Antibody Fv mutations against a thioredoxin-like fold protein

The target was a bacterial thioredoxin-like fold domain-containing protein.

Target sequence: MSKKVQLLVSQWCPTCPQAEQVWQRIAEETDAELEILDVAQRPGRDIIARLMIRSVPATVIDDRLTFVGVPDPKEALAAVQTADAHPQTA

Starting Fv, numbered sequentially along each chain: VH: EVQLVQSGAEVKKPGASVKVSCKASGYTFTDYIMHWVRQAPGQGLEWIGGIIAGIGYTFYRRKFQGRVTMTADTSTSTVYMELSSLRSEDTAVYYCARQPLIFSEYIDYWGQGTLVTVSS VL: DVQVTQSPSSLSASVGDRVTITCRSSQSYPYDYTTIIVSWYLHKPGKAPQLLIYEDDERASGVPDRFSGSGSGTDFTLTISSLQPEDFATYYCQQLYNRQLTFGQGTKVEIK

Predicted complex (target, then binder):
């Protein structure tokens, strides 16, 4: 089952291009559905408010804040490939 | 509460430089973006560029690239804008203007403005 | 570069009139999942600009109910439902796109 990955960025964010590169590569190598969302536009602004996110870049996977900052590529890849391996019971 | 207090008016000759200051108070200086916006006589508002105060990252409108330098001093909560190679068309009121760092497309507070006059 | 065009450039109106100012962006976002947000400012001679409306339709603190914003896509509207003497000013819309803050050219509202 493909993951919805929403990468929250700002026009003023110097590290955001690195996060974009990480997720763009993962979207090329997987069936993950990537959206790059500017927090000063909709719906990025609405997601920031709803999830009370305080910094960018930030990665939301299936409506959950999953990474803050530029993610490690191996951890980011694992996060989209192991969705069924992490059903939450605790 | 939130205040942005700018340095006083300047009179300059063509070819000179001007450095305008904007002292911030009433908020966490390093969490915000400070923009500079000017208004020449009879003209509208024109964005010049901005600086992320906490890390010193700057971004300038292409028109001003090469002539403008913005800096921030976190110890005094002050942002500076220096415009070089002044021309008569640079005569304007210059405003500093604060943007919330993460949530916005807008400016929530403005400085009082600094008149810079460039004349022969 | 993005251009933001306001209409009209100026207008004259009487106290109590309904005033409508429009703002059009030359650029939409390239993605179907993103839409532009605008803000509006009031600027009186000798004073700093003042935030009026943000996020298309949210009034800034202390802004009277007679001011409202609306719109979507590339077309946005500021409405003053009943013009007051203190409302004569120049109004600017503004958007953020591609690392640029862009202001419209302004709409001067004069009271007859």
């Amino acid at each position: 089952m493909s993951k919805k990955v929403q990468l929250l960025v700002s026009q003023w964010c110097p590290t955001c291009p690195q996060a974009e590169q990480v997720w763009q590569r993962i979207a090329e190598e997987t069936d993950a559905e990537l959206e790059i969302l500017d927090v000063a536009q909709r719906p990025g602004r609405d997601i920031i408010a709803r999830l009370m996110i305080r910094s960018v870049p930030a990665t939301v996977i299936d409506d959950r804040l999953t990474f803050v900052g530029v993610p490690d590529p191996k951890e980011a890849l694992a996060a989209v490939q192991t969705a069924d391996a992490h059903p939450q019971t605790a | 509460e939130v205040q942005l207090v700018q340095s006083g008016a300047e009179v300059k000759k063509p070819g000179a430089s001007v450095k305008v200051s904007c002292k911030a108070s009433g908020y966490t200086f390093t969490d915000y973006i400070m923009h500079w916006v000017r208004q020449a006589p009879g003209q509208g508002l024109e964005w010049i560029g901005g600086i992320i105060a906490g890390i010193g990252y700057t971004f300038y409108r292409r028109k001003f690239q090469g002539r403008v330098t913005m800096t921030a001093d976190t110890s005094t909560s002050t942002v500076y804008m220096e415009l070089s190679s002044l021309r008569s068309e640079d005569t304007a009121v210059y405003y500093c203007a604060r943007q919330p760092l993460i949530f916005s497309e807008y400016i929530d507070y403005w400085g009082q403005g600094t008149l810079v006059t460039v004349s022969s | 570069d993005v251009q933001v065009t306001q209409s009209p450039s100026s207008l004259s109106a009487s106290v109590g009139d309904r005033v409508t100012i429009t703002c059009r962006s030359s650029q939409s976002y390239p993605y179907d999942y993103t839409t532009i947000i605008v803000s509006w400012y009031l600027h009186k001679p000798g004073k700093a600009p003042q935030l009026l409306i943000y996020e298309d339709d949210e009034r800034a603190s202390g802004v009277p109910d007679r001011f409202s914003g609306s719109g979507s896509g590339t077309d946005f509207t500021l409405t003053i439902s009943s013009l007051q003497p203190e409302d004569f000013a120049t109004y600017y819309c503004q958007q953020l796109y591609n690392r640029q803050l862009t202001f419209g050219q302004g709409t001067k509202v004069e009271i007859k």

Every structure and every verdict on binding here came from a computed prediction of the interface, and none was measured.

Round 1. The starting Fv served as the reference for light I36->T, in CDR-L1, where the isoleucine only grazed target Q41. The mutation was predicted to be harmless but no improvement, and it was not kept. Threonine grazed Q41 in the same way, although neighbouring light I37 lost its backbone hydrogen bond to that residue. The side chain at light 36 probably contributed little to the interface.

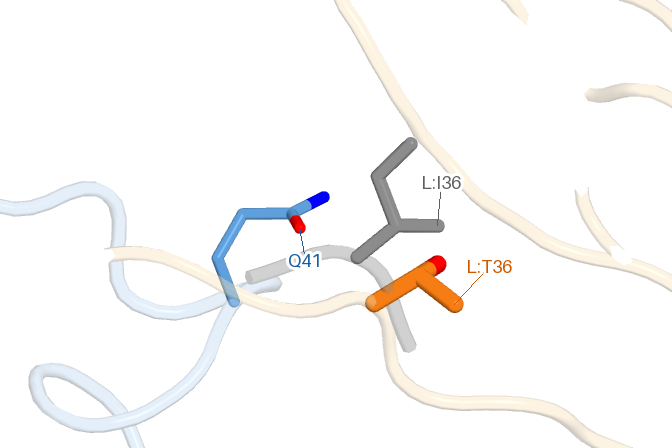
Light I36->T beside target Q41, with the old side chain in gray, the new one in orange and the target in blue. Each close-up shows one of several predicted models, with close polar atoms joined by dashes; the discussion ignores those that don't recur across predictions.

Round 2. Light E55->D shortened a CDR-L2 glutamate that lay against target R45, formed a salt bridge with it and made a backbone hydrogen bond to target R42. Predicted affinity was lower, so E55 stayed. The mutant could not be placed reliably on the target, leaving its contacts unknown. Aspartate has the same charge but one methylene less, which suggested that reach mattered in pairing with R45.

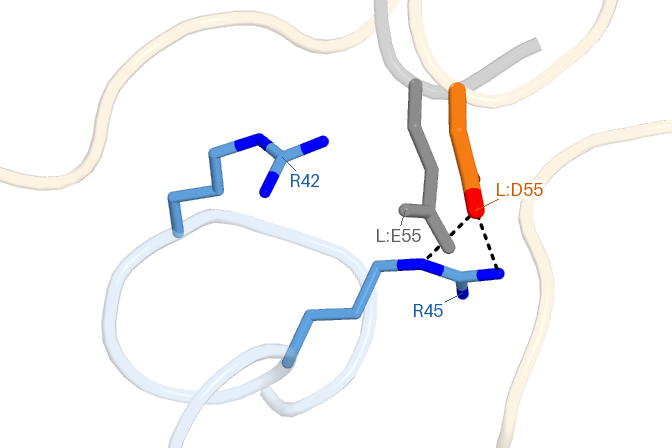
Light E55->D with target R42 and R45.

Round 3. In CDR-H3, heavy F103->I replaced an aromatic ring that rested on target I48 and R54. Predicted affinity was much higher, and the mutant became the reference. Isoleucine kept those partners, added target V39 and made a backbone hydrogen bond to target R45. Elsewhere, light Y31 gained packing against target E35 and L37 and a hydrogen bond to the backbone of target I36. Packing was lost between heavy I55 and target P14, light Y29 and target Q41, and light Y33 and target E35. A smaller, branched side chain probably fitted the hydrophobic patch around V39 and I48 better than a flat ring.

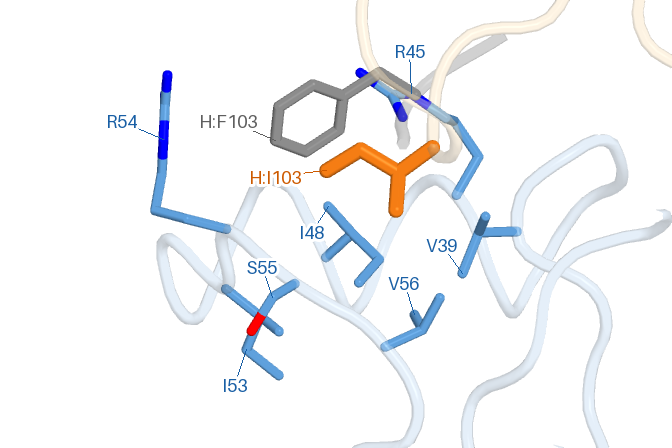
Heavy F103->I among target V39, R45, I48, R54 and their neighbours.

Round 4. Heavy I103->Y put a phenol ring where isoleucine contacted target V39, I48 and R54 and bonded through its backbone to target R45. This was predicted to be very harmful, and the reference kept I103. No dependable bound structure emerged. Since phenylalanine had also fared much worse than isoleucine, aromatic bulk seemed a likelier cause than the hydroxyl alone.

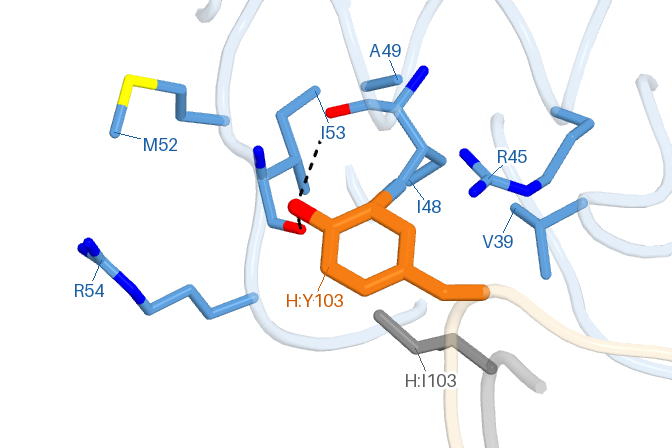
Heavy I103->Y with nearby target residues, including V39, R45, I48 and R54.

Round 5. Light T35->D introduced a negative charge at a CDR-L1 position whose backbone was hydrogen-bonded to the backbone of target R42. The mutation was expected to hurt badly and was dropped. The modelled placement was too uncertain to show why. The original bond ran between main chains, so the nearby arginine was no guarantee that an acidic side chain would find a partner.

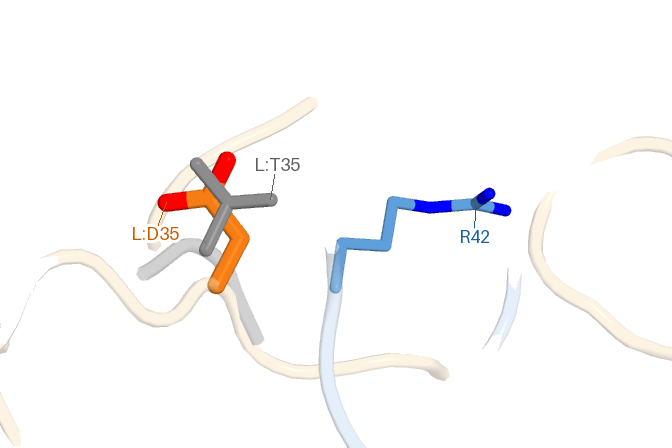
Light T35->D next to target R42.

Round 6. Light L96->V trimmed a CDR-L3 leucine that touched target Q11, W12 and A40 and made a backbone hydrogen bond to target Q41. It was predicted to be helpful and joined heavy I103 in the reference. Valine retained the packing but not the bond, while light Y97 lost its contact with target Q41 and light N98 its backbone bond to target Q11. In CDR-H3, heavy I102 now packed against target W12 and C13, and heavy S104 gained a backbone hydrogen bond to target R45. The smaller side chain may have let the target settle closer to that loop.

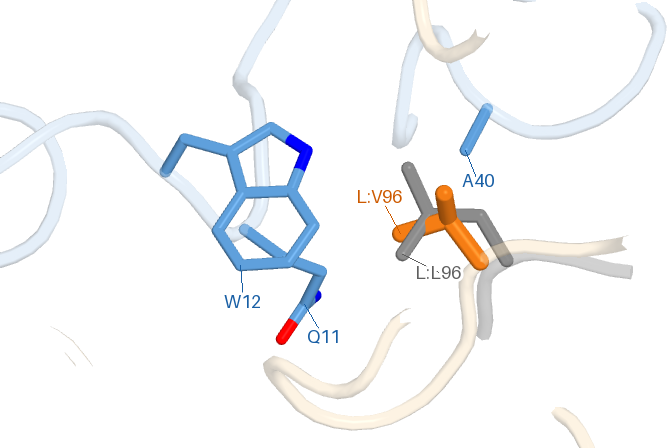
Light L96->V with target Q11, W12 and A40.

Round 7. Light T34->R placed a long, positive side chain in CDR-L1, where threonine only brushed target Q41 and R42. Predicted affinity was essentially unchanged, and the reference stood. Arginine hydrogen-bonded to the backbone of target I36, but light Y31 lost its own bond to that backbone and its packing against target L37. Heavy I103 also reached target S55, and light Y29 bonded to target Q41. The gains and losses appeared to cancel.

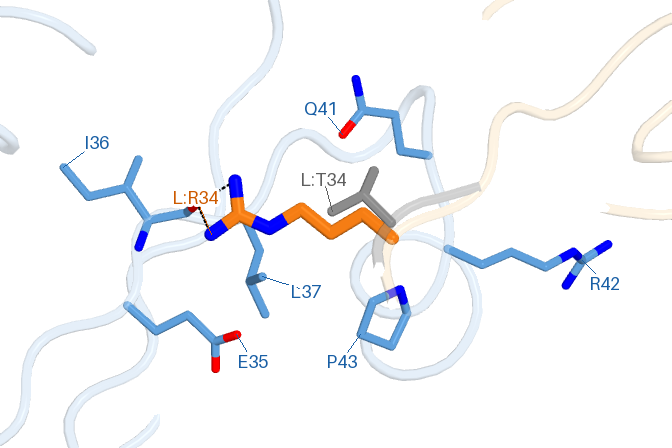
Light T34->R near target E35, I36, L37, Q41, R42 and P43.

Round 8. Heavy P100->E altered a CDR-H3 proline that had no persistent contact with the target. The mutation was predicted to be harmful and was not carried forward. Glutamate found no lasting partner either, and heavy I102 lost its backbone hydrogen bond to target S10 and its packing against target W12 and C13. Proline restricts backbone rotation, so it probably held the loop in a shape that presented I102 to the target.

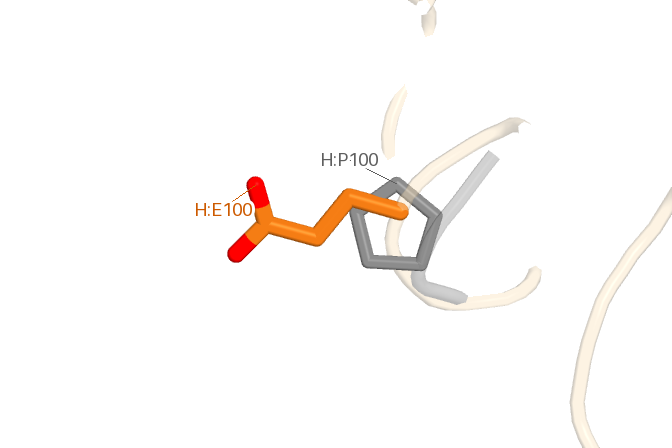
Heavy P100->E, with no target residue near enough to be drawn.

Round 9. Light T35->K put a positive charge at the position that shared a main-chain hydrogen bond with target R42. Predicted affinity was far lower, and threonine was retained. The Fv shifted on the target, and the lysine backbone bonded to target Q41 instead. New contacts appeared, including heavy Q99 against target W12, but heavy I102 lost its hold on target S10, W12 and C13. With both charges disfavored, the site seemed to have little tolerance for a charged or differently shaped side chain.

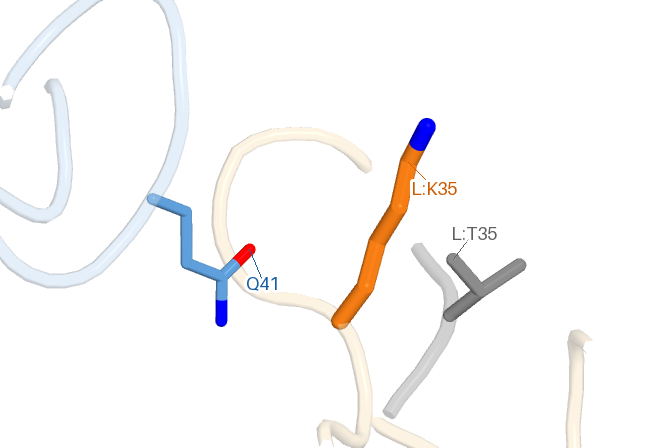
Light T35->K beside target Q41, with the old binder laid onto the new pose.

Round 10. Light I36->L moved the branch point of a side chain that, in the current reference, only skimmed target A40. The swap was expected neither to help nor to hurt, and I36 remained. Leucine made glancing contact with target A40 and Q41, and light T34 gained a hydrogen bond to Q41. Together with the threonine result, this suggested a tolerant position.

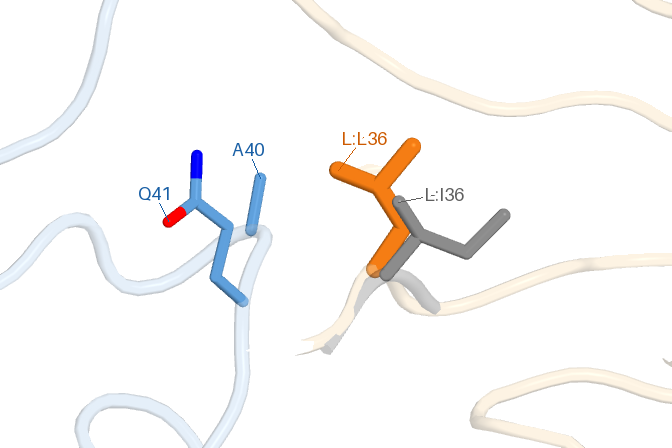
Light I36->L with target A40 and Q41.

Round 11. Heavy L101->P placed a proline directly after heavy P100, replacing a leucine that lightly touched target R54. Lower predicted affinity left the reference as it was. The new proline had no consistent target contact, and the losses lay further along CDR-H3: heavy I103 came off target V39, heavy S104 lost its backbone bond to target R45, and heavy E105 lost a hydrogen bond to target S10. Proline's constrained ring and missing amide hydrogen probably distorted the loop here.

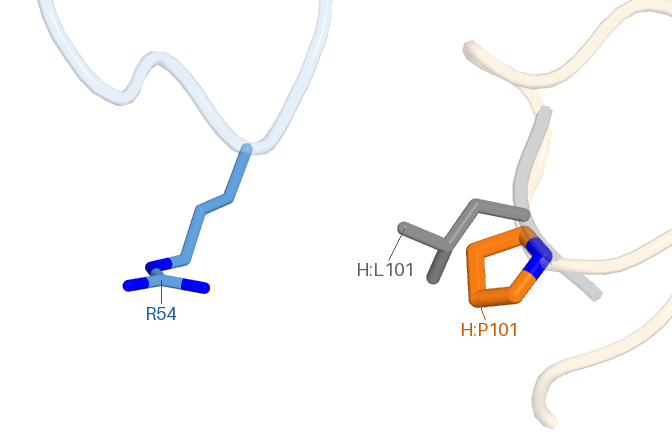
Heavy L101->P near target R54.

Round 12. Heavy I103->F restored the starting residue, this time alongside light V96. The isoleucine had been packed against target V39, I48, R54 and V56, with its backbone bonded to target R45. The reversion was predicted to be strongly harmful and was discarded. In a shifted pose, phenylalanine kept only V39 and I48. Heavy I102 lost its contacts with target S10, W12 and C13, and gains such as heavy Q99 against W12 evidently did not compensate. The ring seemed a poorer fit with either residue at light 96.

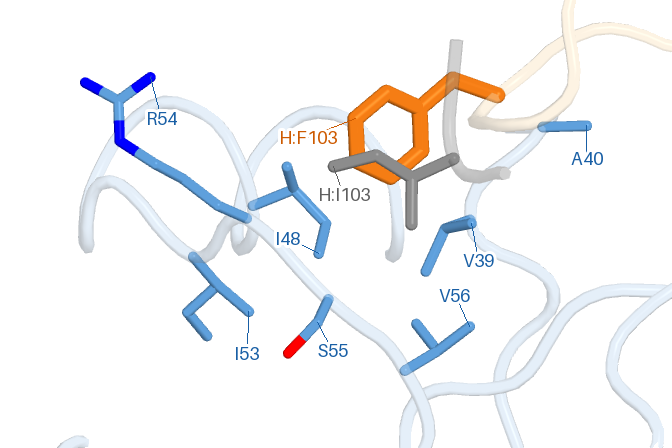
Heavy I103->F among target residues including V39, I48, R54 and V56.

Round 13. Light T35->L set an uncharged, hydrophobic side chain on the backbone that paired with target R42. It was expected to hurt severely, so the reference kept T35. Leucine preserved the main-chain bond and even packed against R42. However, light Y31 lost its contacts with target I36 and L37, and heavy S104 lost its backbone bond to target R45. Charge alone could therefore not explain this position, and threonine's compact, beta-branched shape or its hydroxyl may have supported the conformation of CDR-L1.

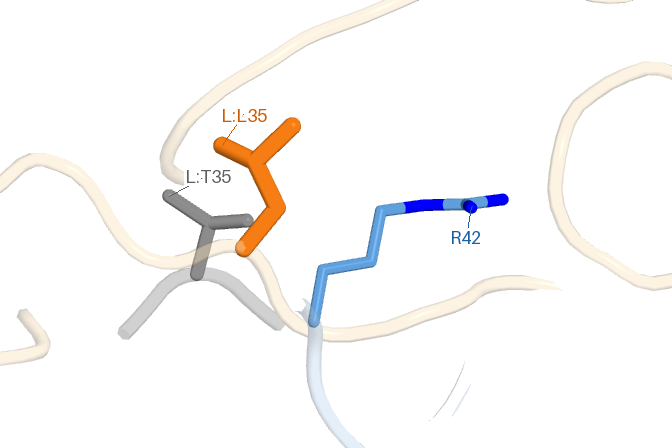
Light T35->L alongside target R42.

Round 14. Heavy I102->D put a carboxylate where isoleucine lay against target W12 and C13 and made a backbone hydrogen bond to target S10. Predicted affinity was much lower, and the mutation was rejected. Aspartate kept the backbone bond but lost the packing. Heavy I103 traded target V39 for target S55, and heavy S104 lost its bond to target R45. A charged group was probably a poor match for the largely nonpolar surface of tryptophan and cysteine.

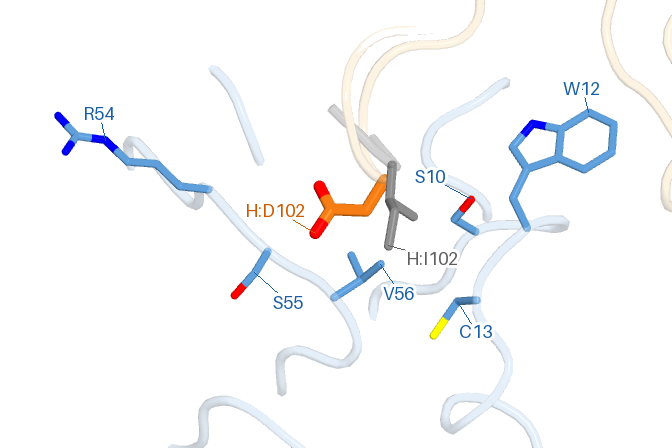
Heavy I102->D with target S10, W12, C13, R54, S55 and V56.

Round 15. Light Y29->T removed a CDR-L1 ring that leaned on target Q41. The mutation was predicted to be harmless, without a gain that would change the reference. Threonine made only marginal contact with Q41, which implied that the ring's packing had been worth little.

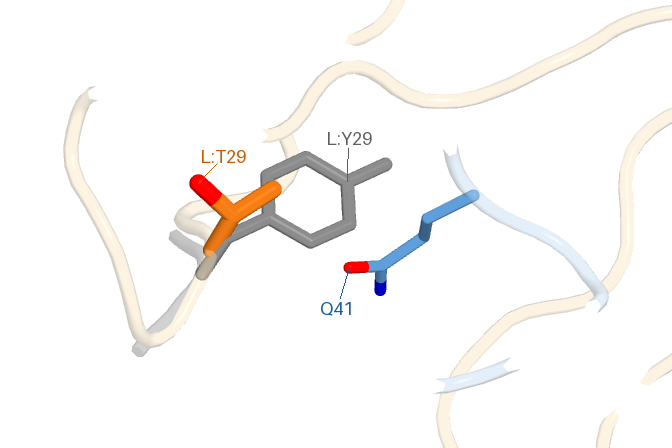
Light Y29->T beside target Q41.

The best design overall was the reference established in round 6, carrying heavy F103->I/light L96->V. Its predicted affinity was far higher than that of the starting Fv, and its interface was modelled with confidence.

Final Fv: VH: EVQLVQSGAEVKKPGASVKVSCKASGYTFTDYIMHWVRQAPGQGLEWIGGIIAGIGYTFYRRKFQGRVTMTADTSTSTVYMELSSLRSEDTAVYYCARQPLIISEYIDYWGQGTLVTVSS VL: DVQVTQSPSSLSASVGDRVTITCRSSQSYPYDYTTIIVSWYLHKPGKAPQLLIYEDDERASGVPDRFSGSGSGTDFTLTISSLQPEDFATYYCQQVYNRQLTFGQGTKVEIK

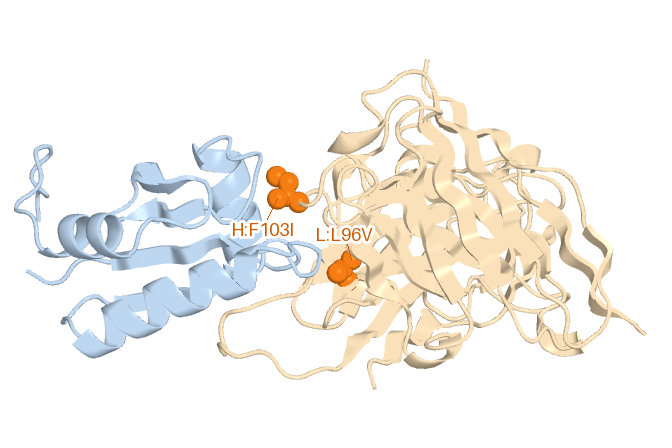
The whole final complex, with the target in pale blue, the binder in pale orange and the side chains that differ from the start as orange spheres.

The predictions favored a binder that met this target's hydrophobic patches with aliphatic side chains in CDR-H3: heavy I103 against target V39, I48, R54 and V56, and heavy I102 against target W12 and C13. Heavy P100 and L101 appeared to support that loop despite making little contact themselves. Valine was preferred to leucine at light 96, beside target Q11, W12 and A40. Heavy I33, H35, W47 and F59 and light L101 also surrounded W12, although they were never varied. At target R42 and R45, the favored design used light T35 for a main-chain bond and light E55 and the untested light D56 for salt bridges.

The predictions disfavored aromatic rings at heavy 103, aspartate at heavy 102, glutamate at heavy 100, proline at heavy 101, a shorter acid at light 55 and every replacement tried for light T35. Light 29, 34 and 36 accepted the mutations tried, with no clear change in predicted affinity.